The target is an NAD-binding protein from Halorientalis, or possibly one domain of it: MTLVKKGRPSLGCSGDSPTVVVVGRRAAKALAVHLDETTTVRYASSDQQLVRQATNAGLDAGCVDETDAGSLCPVTEHADAAVVVFDSNRSTLLTAQLLRVCCNVEDVFATVTEPAHVDAFEGTGIRLLDTQSWLAGIVREELALSAVDA

The starting binder is an antibody Fv: VH: QVQLVQSGAEVRKPGASVTVSCKTSGYSAHKLNLVWVRQAPGQGLEWMGVIYNKGGKTYFAQKFKGRVTLTRDTSTSTVFMELSSLRSDDTAIYYCARLQWLAYGSKPTYAMYFWGQGTLVTVSS VL: DIVMTQSPLSLPVTPGEAASISCRSSQSLVNSKGNNLLDWYLQKPGQSPQLLIYLASELATGVPHRFSGSGSGTEFTLKISRVEAEDVGVYYCMQNLNGYTFGQGTKVEIK

A model of the two together, with the target as the first chain:
């Protein structure tokens, strides 16, 4: 009867499927596409061309300044987790800290290529993912299987 | 690339019902946040209703309350719009559009970014 | 119920000249966060509508910068700085504060 009076409800409200914000450049966009298959995903980047490509492809995407909490926090509204993927460990960790500390995102995943500072983040709600070690493991397993097939 | 593909044109008599389907494909096809808009010949755009992915909740324009039903089949990424008790002034092109989350200047919103091709429904004796 | 009123309803233009379309709402479109929930759509002849502007002033992806939106509260304007032949069609403003309501449309044509 009065359903017309309602504005639009939040599409990012918590529920059955978690909402994940993926922040970064080209690698982050690729990850967001894969996660979007089964998860509610938003892709956020300072690269306007990558954001445009994601939006045109149908991914929820937006432009942010990844070094500014005032820019980041609005796009994390009702997000359950964030994933940060940059080429630089310094950029990744800076953005991850802003998301955790300033935007209060409950779980923040940060991809790193060098695990030297993992201890400094224990108990912070930031989880470091050593992607090179994991990738190396996958490649080694595939090489063993290829040798058997040959 | 996202596509919204609507079912084909329909002809109905007054008093009957019609169902128009809208199937989404491409990225985020499982996110069925669809708005239905119609356009009578030579007229402007008119909102009919919306279905949201979360919970399948539906909201309708007052003009269409009680005559429009929106349902979904999540396994096929398809939404169905049924309009009942048809009248000759229901002759129109019916569009589905998908709500897209957008954020420019860090101001998030939802807007009708992707549109179906439209479905002509003709109601005549 | 929010009423949206556009003017003019017909706008013949000479290519290369500016065009301006007004949109007025019966009540303020500002939400609790201070954002104006007003979008602009273009429907080119024989096509489905396409998004041009959201939040009163933000250009949708791929929209040329000759388009701009402005306004706040109840009064909004769409401007085209230099009209091109591809800009012909019907322009609609739309409020999305409470449901959705389109204006009547403004038909832009080359004269």
């Amino acid at each position: 009867m009065t359903l017309v009076k309602k504005g639009r409800p939040s599409l990012g409200c918590s529920g059955d499927s978690p909402t994940v914000v993926v922040v970064g450049r080209r690698a982050a966009k690729a990850l967001a596409v894969h996660l979007d298959e089964t998860t509610t995903v938003r892709y956020a980047s300072s690269d306007q061309q990558l954001v445009r490509q994601a939006t045109n492809a149908g991914l929820d995407a937006g432009c942010v300044d990844e070094t500014d909490a005032g820019s980041l926090c609005p796009v994390t509204e009702h997000a359950d987790a964030a994933v940060v993927v940059f080429d630089s460990n310094r950029s990744t960790l800076l953005t991850a800290q802003l998301l955790r500390v300033c935007c209060n995102v409950e779980d923040v995943f940060a991809t790193v290529t060098e695990p030297a500072h993992v201890d400094a983040f224990e108990g912070t709600g930031i989880r470091l993912l050593d992607t090179q070690s994991w990738l190396a493991g996958i490649v080694r397993e595939e090489l063993a299987l290829s040798a058997v097939d040959a | 690339q996202v596509q919204l593909v609507q079912s084909g044109a329909e002809v109905r008599k007054p008093g009957a019902s019609v169902t128009v389907s809208c199937k989404t494909s491409g990225y985020s096809a499982h996110k069925l946040n669809l708005v239905w808009v119609r356009q009578a010949p030579g007229q402007g755009l008119e909102w009919m209703g919306v279905i949201y992915n979360k919970g399948g909740k539906t909201y309708f324009a007052q003009k269409f309350k009680g005559r429009v039903t929106l349902t979904r089949d999540t396994s096929t990424s398809t939404v169905f719009m049924e309009l009942s008790s048809l009248r000759s002034d229901d002759t129109a092109i019916y569009y589905c559009a998908r709500l897209q989350w957008l954020a420019y200047g860090s101001k998030p919103t939802y807007a009708m970014y992707f549109w179906g091709q439209g479905t002509l429904v003709t109601v005549s004796s | 119920d929010i009423v949206m009123t556009q003017s003019p309803l017909s706008l013949p233009v000479t290519p290369g000249e500016a065009a301006s379309i007004s949109c007025r709402s019966s009540q303020s479109l500002v939400n609790s966060k201070g954002n104006n929930l007003l979008d602009w759509y273009l429907q080119k002849p024989g096509q489905s509508p396409q998004l041009l502007i959201y939040l009163a002033s933000e250009l949708a992806t791929g929209v040329p910068h000759r388009f701009s939106g402005s306004g706040s509260g109840t009064e909004f304007t769409l401007k085209i700085s230099r009209v091109e032949a591809e800009d012909v069609g019907v322009y609609y403003c739309m409020q999305n504060l409470n449901g959705y309501t389109f204006g009547q449309g403004t038909k832009v044509e080359i004269k």

The site centres on a target strand, Ala61 to Cys63, and the loop leading into it, Gly58 to Asp60. Around them lie Asp36, Arg42, the N-terminal region near Leu11, and helical residues including Ser71 and Pro74. The heavy chain (HC) supplies most contacts and the light chain (LC) few. Antibody residues carry these prefixes and are numbered sequentially along each chain; unprefixed residues are the target's.

All structures and outcomes here come from computation, with no assay behind them. Each mutant is compared with the parent, the best design up to that point.

## Mutant 1: HC W101G and Y110F

HC Trp101 lies against Arg42, Asp60, Ala61 and Val75, and HC Tyr110 against Leu11. With these CDR-H3 residues changed to glycine and phenylalanine, the mutant comes out far behind in the prediction and cannot be placed reliably. Losing the broad indole surface is a plausible cause, although the two mutations cannot be separated.

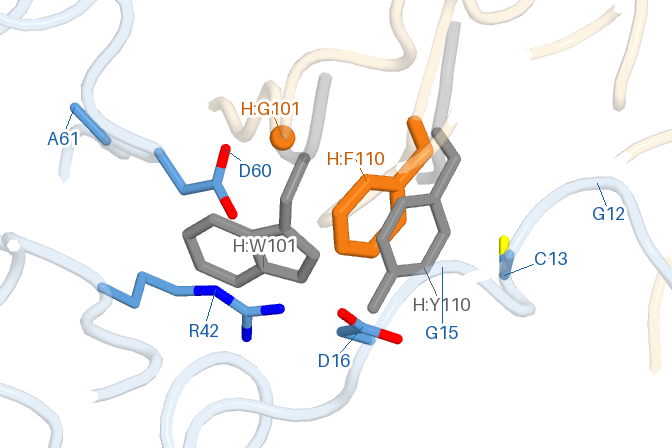
HC W101G and Y110F near Cys13, Arg42, Asp60 and Ala61, with old side chains gray, new ones orange and target residues blue. Only one of the repeated predictions is pictured each time, with dashes for its possible hydrogen bonds; some don't hold up in repeat predictions, and the text doesn't count them.

## Mutant 2: HC L32R

Arginine replaces HC Leu32, a CDR-H1 residue without steady target contact. The prediction puts this mutant behind. The arginine forms a salt bridge with Asp36 and bonds to the Gly58 backbone, but the pose shifts and HC Lys31 loses Thr40 and Val41. The leucine may support the loop in a way that arginine cannot.

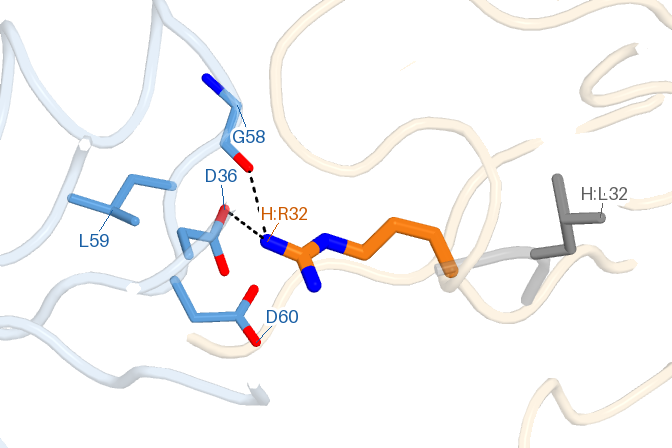
HC L32R near Asp36, Gly58 and Asp60.

## Mutant 3: HC Y110G

This mutation removes the ring with which HC Tyr110 touches Leu11. The mutant falls far behind, with no dependable predicted pose. The tyrosine therefore seems important in itself, perhaps both covering the target and bracing CDR-H3, which glycine would leave more flexible.

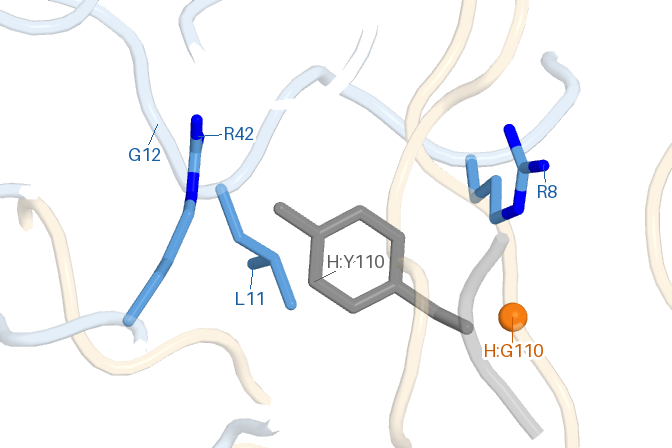
HC Y110G, overlaid on the parent's pose, near Arg8, Leu11 and Arg42.

## Mutant 4: HC S106G

HC Ser106, in CDR-H3, rests against Ser71 and Pro74. Its glycine mutant comes out ahead in the prediction and becomes the parent. The pose shifts, and HC Gly106 makes a backbone-to-backbone hydrogen bond with Cys63. HC Trp101 and HC Ala103 now reach Gly62, and HC Tyr110 bonds to Arg42, although CDR-H1 gives up some contacts. Removing the side chain probably lets the loop settle against the target strand.

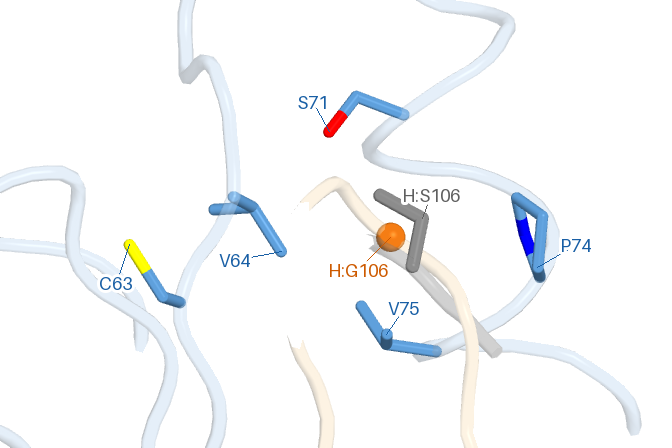
HC S106G near Cys63, Ser71 and Pro74.

## Mutant 5: HC Y27L and LC N98E

HC Tyr27 touches Val33 and Asp36 in the parent, whereas LC Asn98 has no stable contact. Changing them to leucine and glutamate moves the design ahead in the prediction, and both mutations are kept. HC Leu27 lies against Gly58, while LC Glu98 still makes no steady contact. HC Ser28 gains Glu37 and HC His30 gains Thr38, but HC Lys31 loses its salt bridge with Asp60. The smaller leucine may let CDR-H1 sit better, though neither mutation is tested alone.

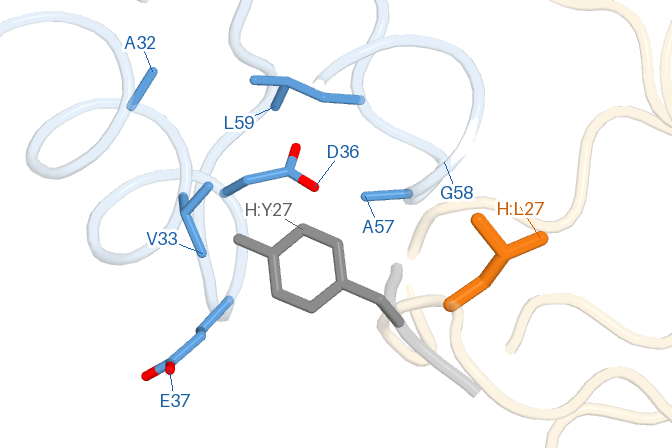
HC Y27L near Val33, Asp36 and Gly58.

## Mutant 6: HC N53Q and Q100N

HC Asn53, in CDR-H2, only grazes Asp16; HC Gln100 touches Thr55 and bonds to the Leu59 backbone. Lengthening the first amide and shortening the second gives a mutant that is predicted ahead and takes over as parent. HC Gln53 bonds to Thr40, the backbones of HC Gln53 and HC Lys54 bond to Asp16, and HC Lys31 regains Asp60. HC Asn100 retains only faint contact. The new CDR-H2 bonds may outweigh that loss, but the credit belongs to the pair.

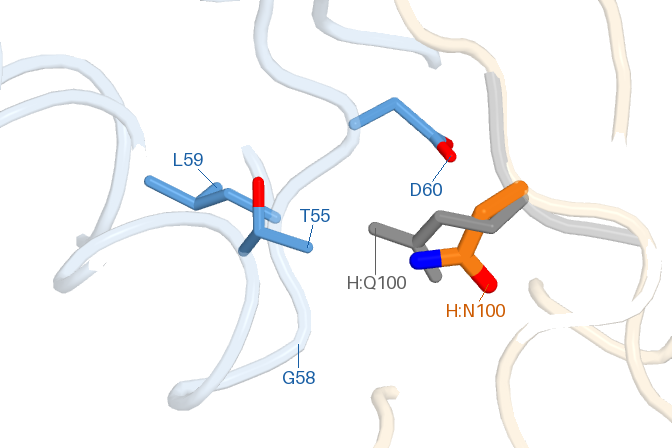
HC Q100N near Thr55, Leu59 and Asp60.

## Mutant 7: HC L32R and G105L

HC Leu32 has no steady contact, and HC Gly105 shares a backbone hydrogen bond with Cys63. With arginine and leucine in their places, the design comes out behind in the prediction. HC Leu105 preserves the bond, and HC Arg32 pairs with both Asp36 and Asp60. However, HC Ser28 loses Glu37, and HC His30 loses Asp36 and Thr38. These losses suggest a disturbed CDR-H1, without excluding a cost from the leucine.

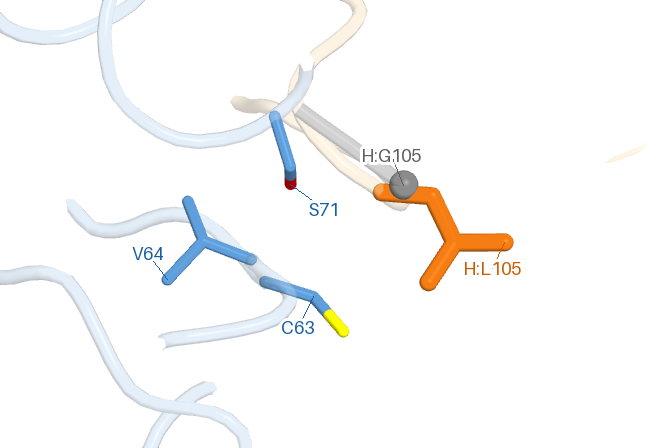
HC G105L near Cys63, Val64 and Ser71.

## Mutant 8: HC S28G and N33D

HC Ser28 bonds to the Asp36 backbone and touches Glu37, while HC Asn33 just brushes Asp16. The glycine and aspartate mutant trails the parent in the prediction. HC Gly28 bonds to Asp36 through its own backbone, HC Asp33 finds no steady partner, and the shifted pose takes HC His30 off Thr38 and Thr39. A looser loop or a negative charge near Asp16 could each be responsible.

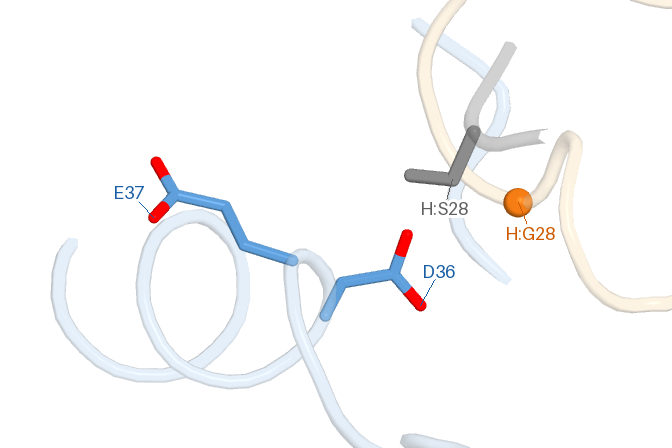
HC S28G beside Asp36 and Glu37.

## Mutant 9: HC G106W

Tryptophan replaces HC Gly106, whose backbone bonds to that of Cys63. The mutant lands far behind in the prediction. HC Trp106 touches and hydrogen-bonds to Ser71, but the Cys63 bond disappears, as do the contacts of HC Trp101 and HC Ala103 with Gly62. Serine and tryptophan both reach Ser71 and both trail glycine, suggesting that a side chain here holds the loop off the strand.

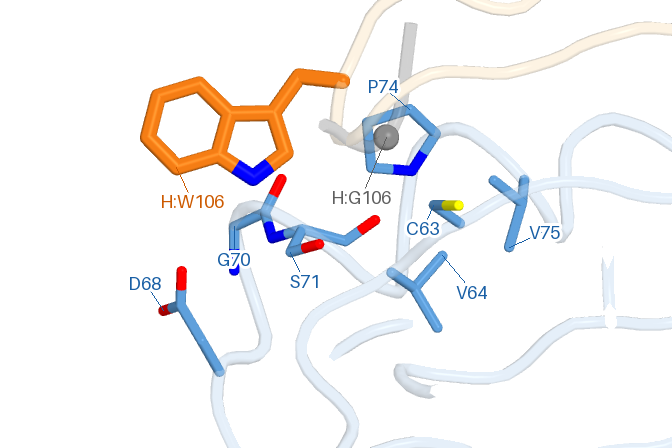
HC G106W near Cys63, Ser71 and Pro74.

## Mutant 10: HC L32R and N33D

Opposite charges replace HC Leu32, which lacks a steady contact, and HC Asn33, which skims Asp16. The prediction places the mutant far behind. HC Arg32 engages Gly58 and Asp60, and HC Asp33 bonds to Ser14, yet HC Ser28 loses Glu37 and HC His30 loses Asp36 and Thr38. The new polar contacts apparently fail to repay the rearrangement of CDR-H1.

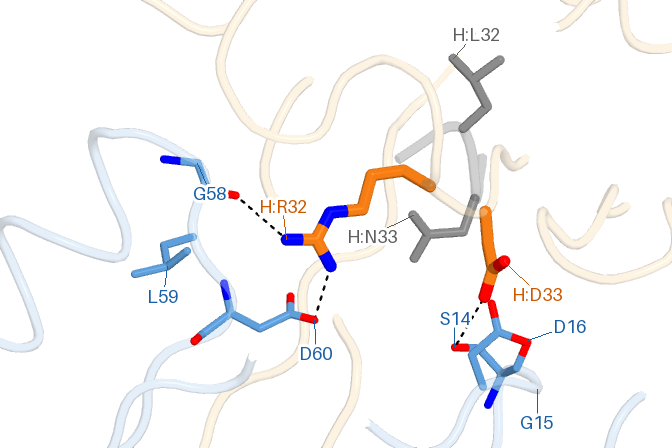
HC L32R and N33D near Ser14, Asp16, Gly58 and Asp60.

## Mutant 11: HC S28G and A111V

HC Ser28, which contacts Asp36 and Glu37, becomes glycine, and HC Ala111, with no regular partner, becomes valine. This combination comes out behind in the prediction. The valine gains no contact, and the glycine bonds to Asp36 through its backbone. As in mutant 8, the pose shifts, HC His30 leaves Thr38 and HC Lys31 no longer lies against Asp36. The shared pattern suggests that the serine helps position CDR-H1, though S28G is never isolated.

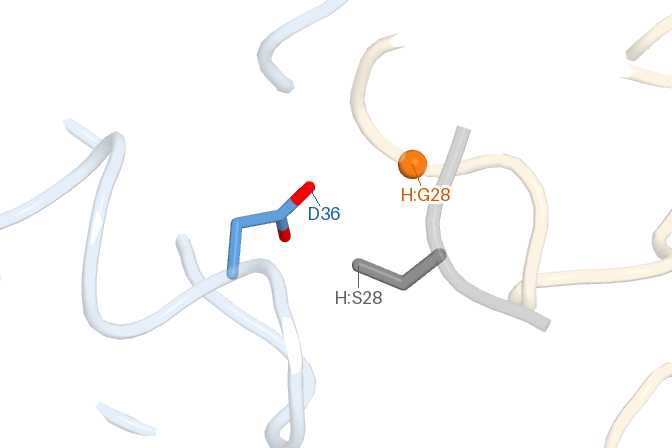
HC S28G beside Asp36, with the parent overlaid on the new pose.

## Mutant 12: HC L32R

HC Leu32, still without steady contact, is changed to arginine alone in the current parent. The mutant finishes behind in the prediction. Its salt bridges with Asp36 and Asp60 come with the same losses at HC Ser28 and HC His30 as in mutants 7 and 10. L32R could thus account for the setback in mutant 7, while the larger one in mutant 10 suggests an added cost from N33D.

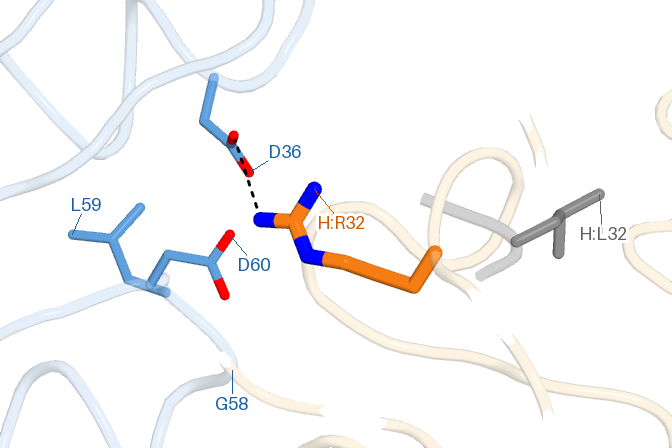
HC L32R near Asp36, Leu59 and Asp60.

## Mutant 13: HC S28Y and A103T

HC Ser28 sits against Asp36 and Glu37; HC Ala103 touches Gly62 and shares a backbone bond with Cys63. Enlarging them to tyrosine and threonine leaves the design far behind, with no trustworthy predicted pose. Either larger side chain might crowd a close approach to the target backbone, but there are no reliable contacts to show which.

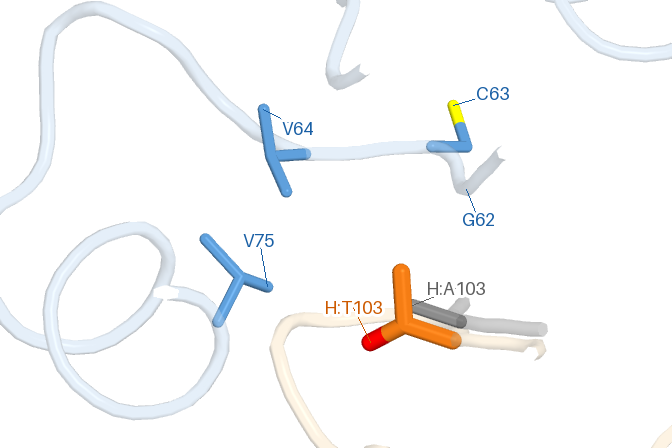
HC A103T near Gly62, Cys63 and Val75.

## Mutant 14: HC R98Q and Y110K

HC Arg98 forms a salt bridge with Asp60, and HC Tyr110 touches Cys13 and bonds to Arg42. The glutamine and lysine mutant comes out far behind in the prediction, and its pose is uncertain. It removes a charge pair and an aromatic ring, and may bring a positive charge near Arg42. Any of these could contribute.

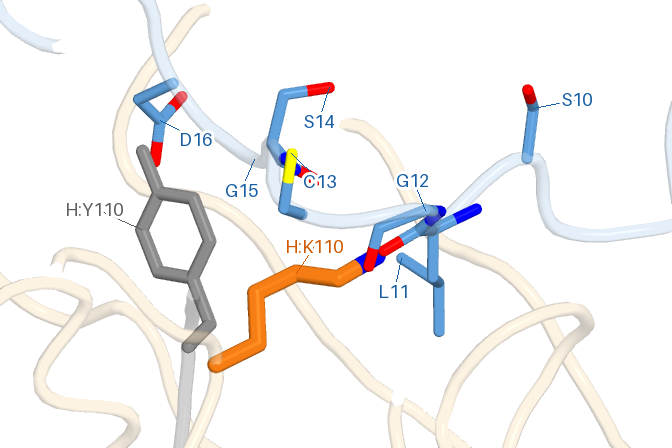
HC Y110K, overlaid on the parent's pose, near Leu11, Cys13 and Asp16.

## The final design

The best design overall is mutant 6, which carries HC Y27L, N53Q, Q100N and S106G with LC N98E. It comes out far ahead of the start, with a confidently predicted interface.

Its sequence is: VH: QVQLVQSGAEVRKPGASVTVSCKTSGLSAHKLNLVWVRQAPGQGLEWMGVIYQKGGKTYFAQKFKGRVTLTRDTSTSTVFMELSSLRSDDTAIYYCARLNWLAYGGKPTYAMYFWGQGTLVTVSS VL: DIVMTQSPLSLPVTPGEAASISCRSSQSLVNSKGNNLLDWYLQKPGQSPQLLIYLASELATGVPHRFSGSGSGTEFTLKISRVEAEDVGVYYCMQNLEGYTFGQGTKVEIK

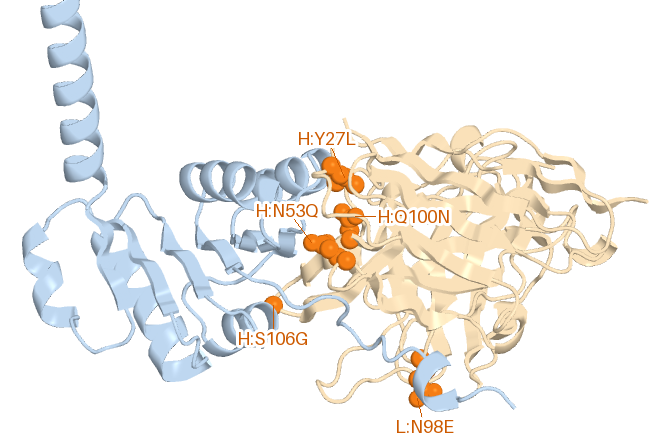
The final complex, with the target pale blue, the binder pale orange and side chains that differ from the start as orange spheres.

## What the target wants

The predictions favor a CDR-H3 that lies close along the Ala61 to Cys63 strand. HC Ala103, HC Gly105 and HC Gly106 all bond to the Cys63 backbone, and glycine is the best residue tried at HC 106. Aromatic side chains flank this stretch: HC Trp101 spreads from Arg42 to Val75, and HC Tyr110 meets Cys13 and Arg42. Only the tyrosine's importance is tested alone.

Around this core, the favored design meets acidic residues with basic ones: HC Lys31 at Asp36 and Asp60, HC Arg98 at Asp60, and LC Lys33 at Glu77. Polar HC Ser28 and HC His30 follow Asp36 to Thr39, HC Leu27 covers Gly58, and HC Gln53 and HC Lys54 engage Asp16 and Thr40.

The predictions argue against bulk at HC 106, loss of the ring at HC 110 and arginine at HC 32. With less certainty, they also discourage replacing HC Ser28 or placing aspartate at HC 33. Extra salt bridges do not appear to help this interface when they displace contacts the loops already make.